User: What surface does the binder cover on Prp, the ribosomal-processing cysteine protease from Bacillota?

Target: MIRTVFWQDAKDPSRLVGFDVKGHADFGEAGHDLLCAAVSGIVTAALNTFQEATDFGDRVQIRCNEGDVSLRVEQSLETVQQTVCQTLLLGLQINMEQLEKKYPDHIGVEYRRSL

Starting binder: SFEEIQATGFKVVLKQALETGDLGLAKRIMYAFAEAESMDDAVERYAEVMGMSKEEAERNIKELLGI

Expert: It covers a helical, largely nonpolar patch. On the first helix of this 67-residue minibinder, F2 meets target A38 and I42, while F10 lies among I42, A45, A46, T49, F50 and G91. Binder V13, L14 and L18 extend the interface toward target T87, V84 and T83. From the second helix, K27, M30 and Y31 cover target L90, G91 and I94. All structures and outcomes here are predictions from evaluating modelled interfaces, not measurements.

User: The first trial mutates the binder with F10Q/K27H. How does it compare with the parent, the best design so far?

Expert: The modelled interface deteriorates sharply, and the binder has no reliable placement. Glutamine puts a polar amide where F10 fills a nonpolar pocket, and histidine lacks the flexible chain that K27 lays against target L90. Either mutation could be responsible.

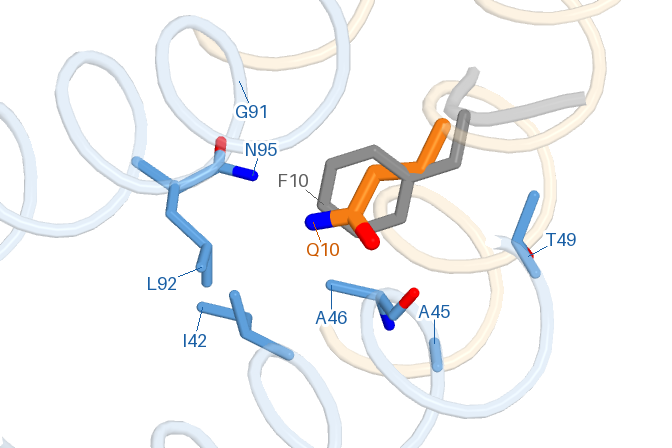
F10Q near target I42, A45, T49 and G91, with the old side chain gray, the new one orange and target residues blue. In every panel, a dashed line is a polar contact in that particular model; the description keeps to bonds found in a majority of the models.

User: What about F2H/K27G/Y31F?

Expert: It scores far below the parent, with no trustworthy binding arrangement. Position 2 becomes more polar beside target A38 and I42, glycine removes the side chain touching L90, and the ring against I94 loses its hydroxyl. Their separate effects are unknown.

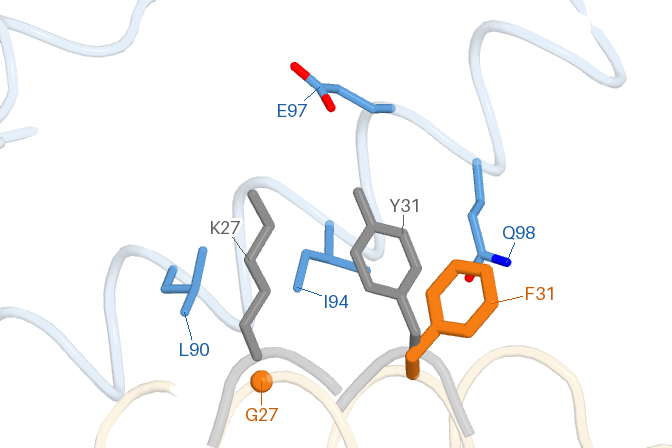
Y31F and K27G beside target L90, I94, E97 and Q98.

User: What does F10G/A34V do?

Expert: It brings a large predicted loss, and the binder's position becomes uncertain. Glycine removes the whole F10 ring and tends to loosen helices. Valine adds branched bulk where A34 only grazes target I94, N95 and Q98, so a cavity and crowding are both plausible.

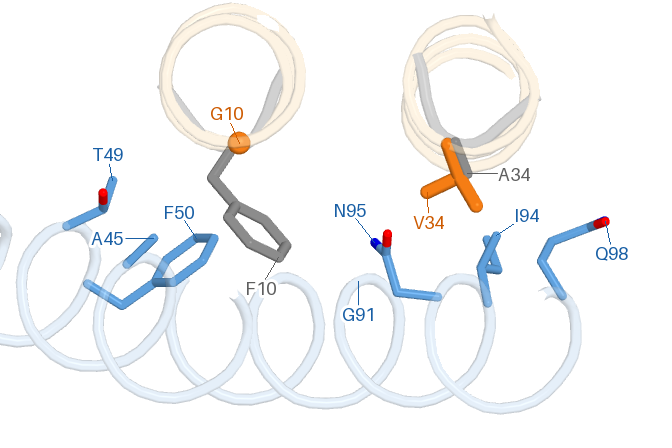
F10G and A34V near target A45, T49, I94 and N95, with the variant laid onto the parent's pose.

User: And K11F/A34G?

Expert: This pair comes out far behind in the prediction, without a dependable pose. Binder K11 only brushes target T49, and A34 is similarly peripheral, so the old contacts do not explain the result. A lost charge or a less stable second helix might contribute.

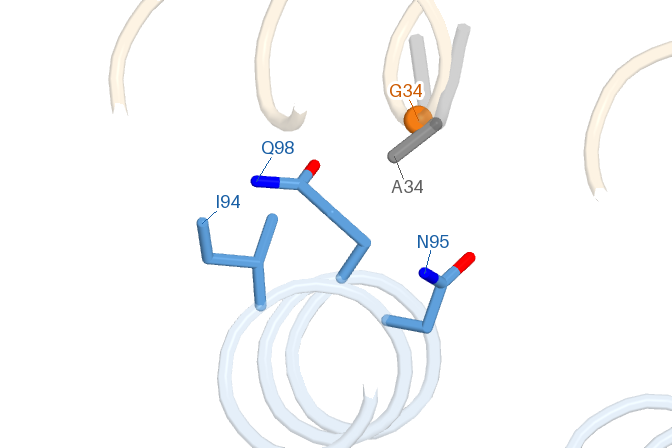
A34G beside target I94, N95 and Q98.

User: How does E3D fare alone?

Expert: It scores about level with the parent, which stays in place. E3 lightly touches target A37 and G41, while the shorter aspartate keeps the charge and grazes only G41. Binder F10 and L14 also lose target F50, apparently at little cost.

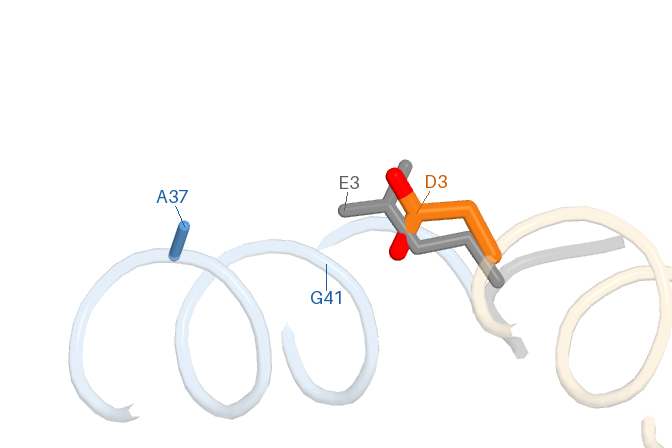
E3D beside target A37 and G41.

User: What happens with F2R/Q6M?

Expert: The prediction hardly moves, so neither mutation is kept. Arginine gives up the F2 contacts with target A38 and I42 and finds no lasting partner. Methionine settles against I42, which Q6 only skims, while binder F10 loses that contact. The new nonpolar packing may offset the losses.

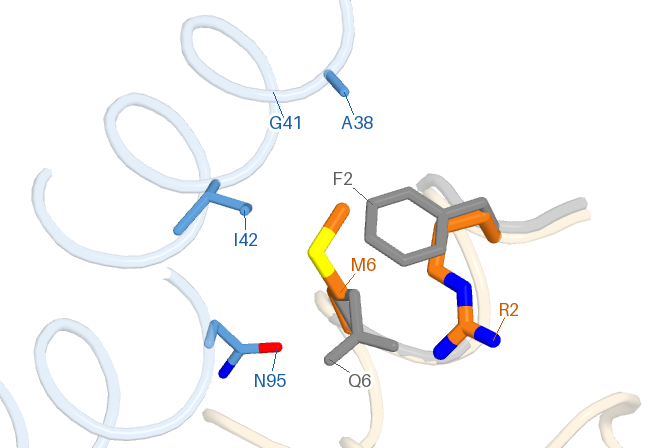
Q6M and F2R near target A38, G41, I42 and N95.

User: Next is F2N/F10Y/K27H.

Expert: The predicted loss is large, and no convincing pose emerges. Tyrosine retains the ring at position 10 but brings a hydroxyl into mostly nonpolar surroundings. The binder also gives up the F2 ring against target I42 and the K27 chain against L90, so tyrosine cannot be singled out.

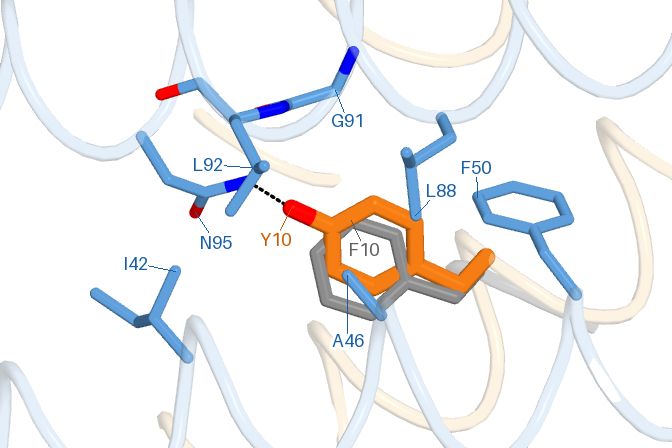
F10Y among target I42, A46, F50, L88 and L92.

User: How about F2T/F10I/K27R?

Expert: It scores well below the parent and cannot be placed with confidence. Arginine preserves the charge near target L90, but both rings that contact I42 become smaller, beta-branched residues. These may fit the surface poorly, and they are less suited to a helix.

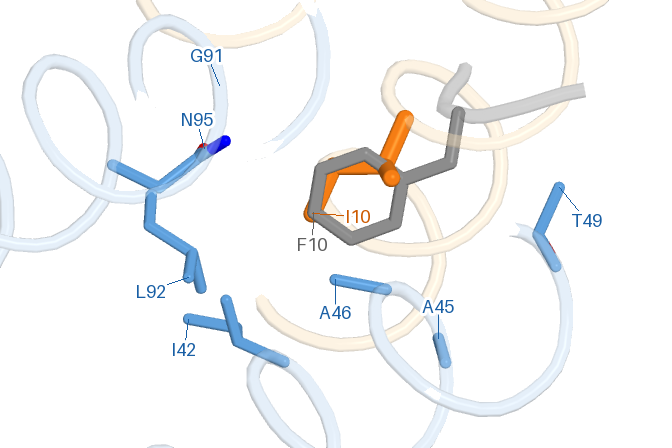
F10I among target I42, A45, A46, T49 and G91.

User: What does L14V do by itself?

Expert: The modelled interface improves, and this becomes the parent. L14 contacts target T49, F50, A53 and V84, whereas valine keeps T49 and picks up L88. Binder F10 also trades target F50 for L88 and L92. The shorter side chain may let the first helix sit more snugly.

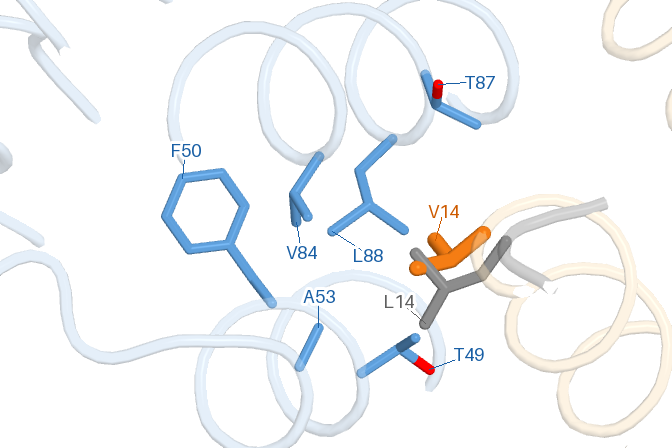
L14V near target T49, F50, A53, V84 and L88.

User: On that parent, what about F10N?

Expert: It falls far behind in the prediction. Asparagine keeps target T49 and L88 but loses the ring's contacts with I42, A45, A46, G91 and L92. Binder V14 also loses T49, while M30 gains T87 and L90. In this setting, the small amide seems to leave the pocket underfilled, with no hydrogen bond to compensate.

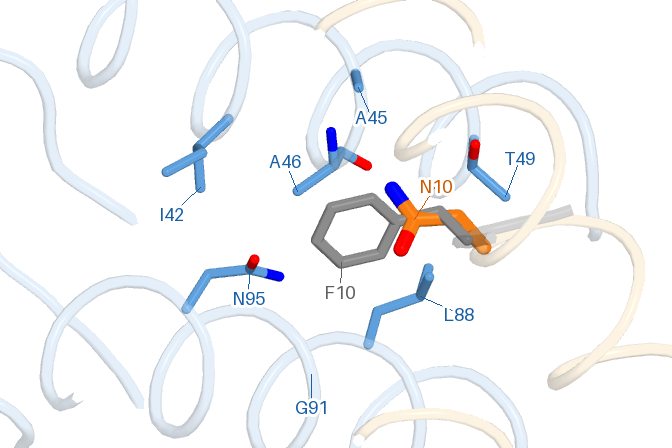
F10N among target I42, A45, T49, L88 and G91.

User: And the combination E3Q/F10N?

Expert: Again the modelled interface deteriorates greatly. Glutamine rests against target G41, as glutamate does in the parent, and N10 retains only T49 and L88. The shifts at binder V14 and M30 recur, so removing the charge at position 3 does not make up for the ring.

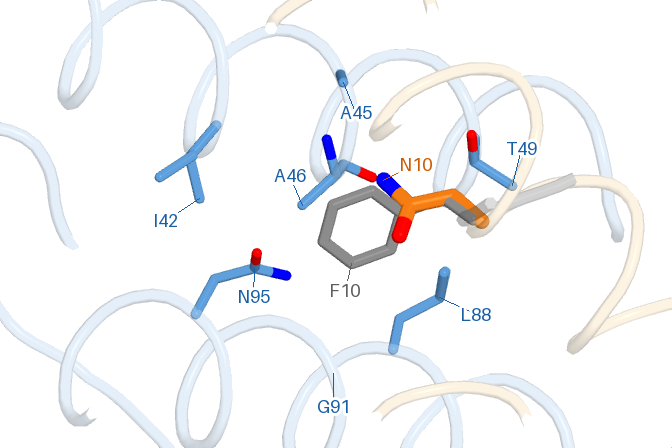
F10N near target A45, A46, T49, L88 and N95.

User: What comes of E3Q/V13A?

Expert: A predicted gain, and both mutations are carried forward. Q3 maintains the contact with target G41, while alanine only brushes T87, which V13 presses against. Binder A17 loses T87, but V14 gains it, and L23 reaches target Q86. Less bulk at position 13 may allow the helices to resettle, though neither mutation is tested alone.

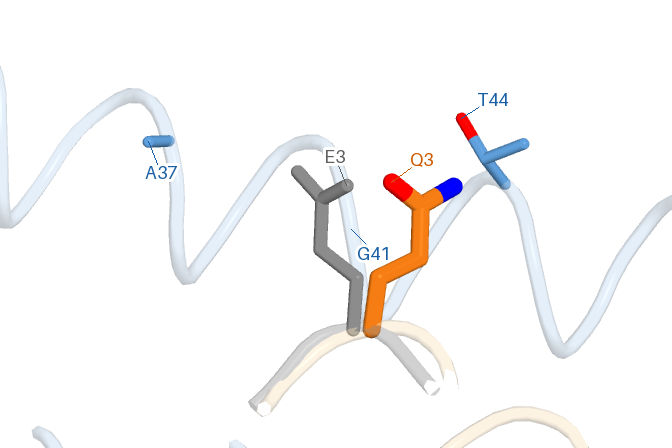
E3Q beside target A37, G41 and T44.

User: How does F10P/V14I compare?

Expert: It scores far below the parent, with no credible docking arrangement. Proline removes the ring from the pocket and breaks the helix's backbone hydrogen bonding. Isoleucine adds bulk where V14 meets target T49, V84, T87 and L88. Proline is the likelier cause, but the pair cannot establish that.

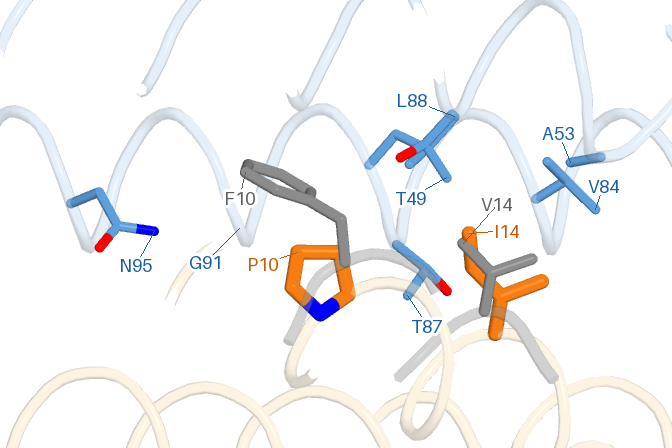
F10P and V14I near target T49, V84, T87, L88 and G91.

User: What about F2M/G9A/F10N?

Expert: It comes out ahead in the prediction and becomes the parent. Methionine preserves the F2 contacts with target A38 and I42. Position 9 makes no persistent target contact before or after, though alanine may steady the helix. N10 gives up much of the ring's packing, keeping T49 and L88, but now hydrogen-bonds to the backbone of target A45. Binder Q3 gains target T44, Q6 gains A45 and M30 gains T87, while V14 loses T49.

The same asparagine lacks that bond in its earlier trials, so its value appears to depend on its neighbors. F2M, G9A and the inherited V13A could each help position it.

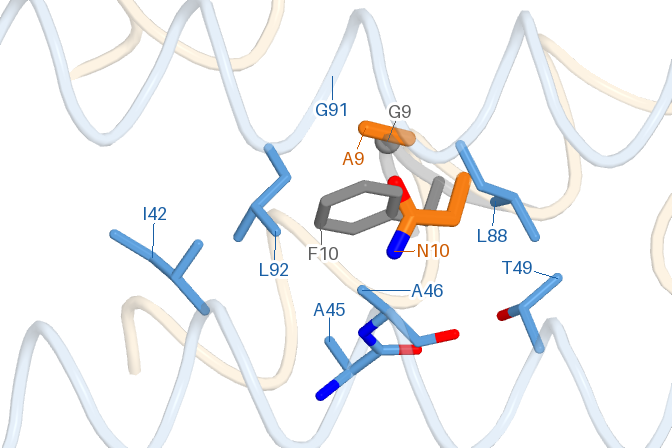
F10N and G9A near target I42, A45, T49 and L88.

User: What is the effect of Q6L?

Expert: The modelled interface is essentially unchanged, and the parent keeps Q6. Glutamine lies against target A45 and hydrogen-bonds to N95, while leucine exchanges both for contact with I42. Binder Q3 also loses target T44. Nonpolar packing seems roughly to balance what is given up.

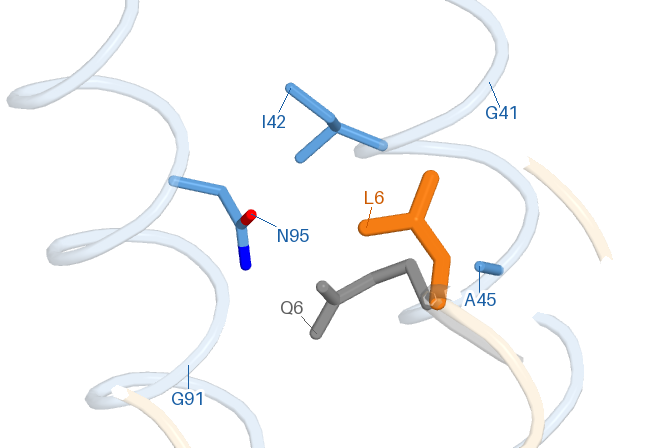
Q6L near target G41, I42, A45 and N95.

User: And N10L/K11L/L23F?

Expert: The result is a steep predicted loss, with the binder's placement unresolved. Leucine cannot make the N10 side chain's hydrogen bond to target A45. The binder also loses a charge near target T49 and E52 and gains a ring where L23 meets Q86. Any of these could matter.

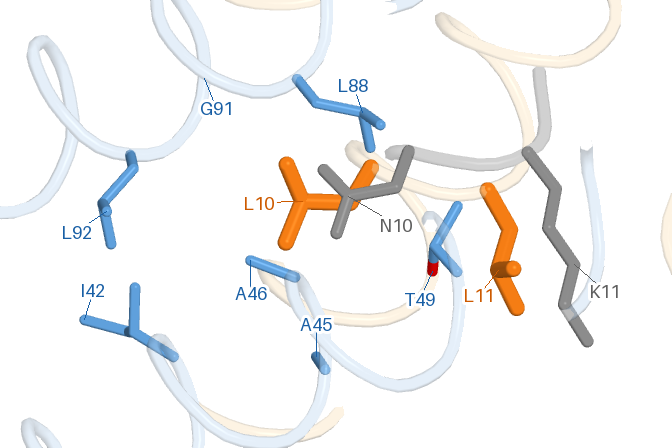
N10L and K11L near target A45, A46, T49 and L88.

User: Which design is best overall?

Expert: The one carrying F2M/E3Q/G9A/F10N/V13A/L14V. It scores far above the start, and its interface is predicted with confidence.

Final binder: SMQEIQATANKVAVKQALETGDLGLAKRIMYAFAEAESMDDAVERYAEVMGMSKEEAERNIKELLGI

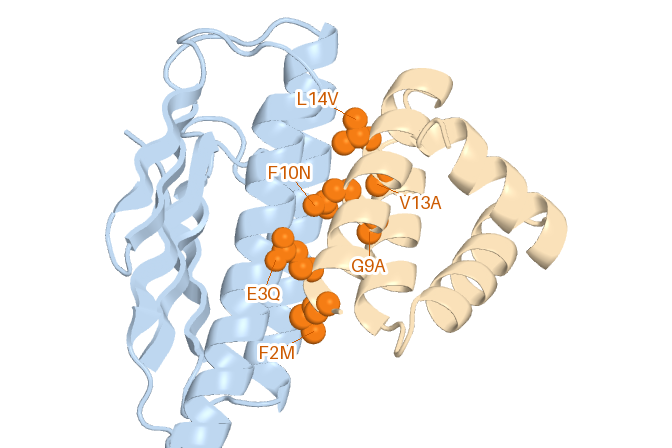
The whole final complex, with the target pale blue, the binder pale orange and side chains that differ from the start as orange spheres.

User: What does this target want from a binder?

Expert: The predictions favor a closely fitted first helix with mostly nonpolar contacts. Binder position 2 suits methionine or phenylalanine against target A38 and I42. Valine is preferred to leucine at 14, ending up against V84, T87 and L88, while L18 covers V80, T83 and V84. On the second helix, L23, M30 and Y31 supply nonpolar surface against target Q86, T87, G91 and I94, though none is varied alone.

Position 10 depends on context. Phenylalanine fills the pocket, while asparagine is favored only in the design where it bonds to the A45 backbone, alongside M2, A9 and A13. Glutamine suits position 3 beside G41 and T44, and position 6 accepts either glutamine bonding to N95 or leucine against I42.

The predictions argue against replacing F10 with a small polar residue that has no bonding partner. Proline or glycine in the interface helices and substitutions at 11, 27 or 34 also warrant caution, although they are only tried together with other mutations.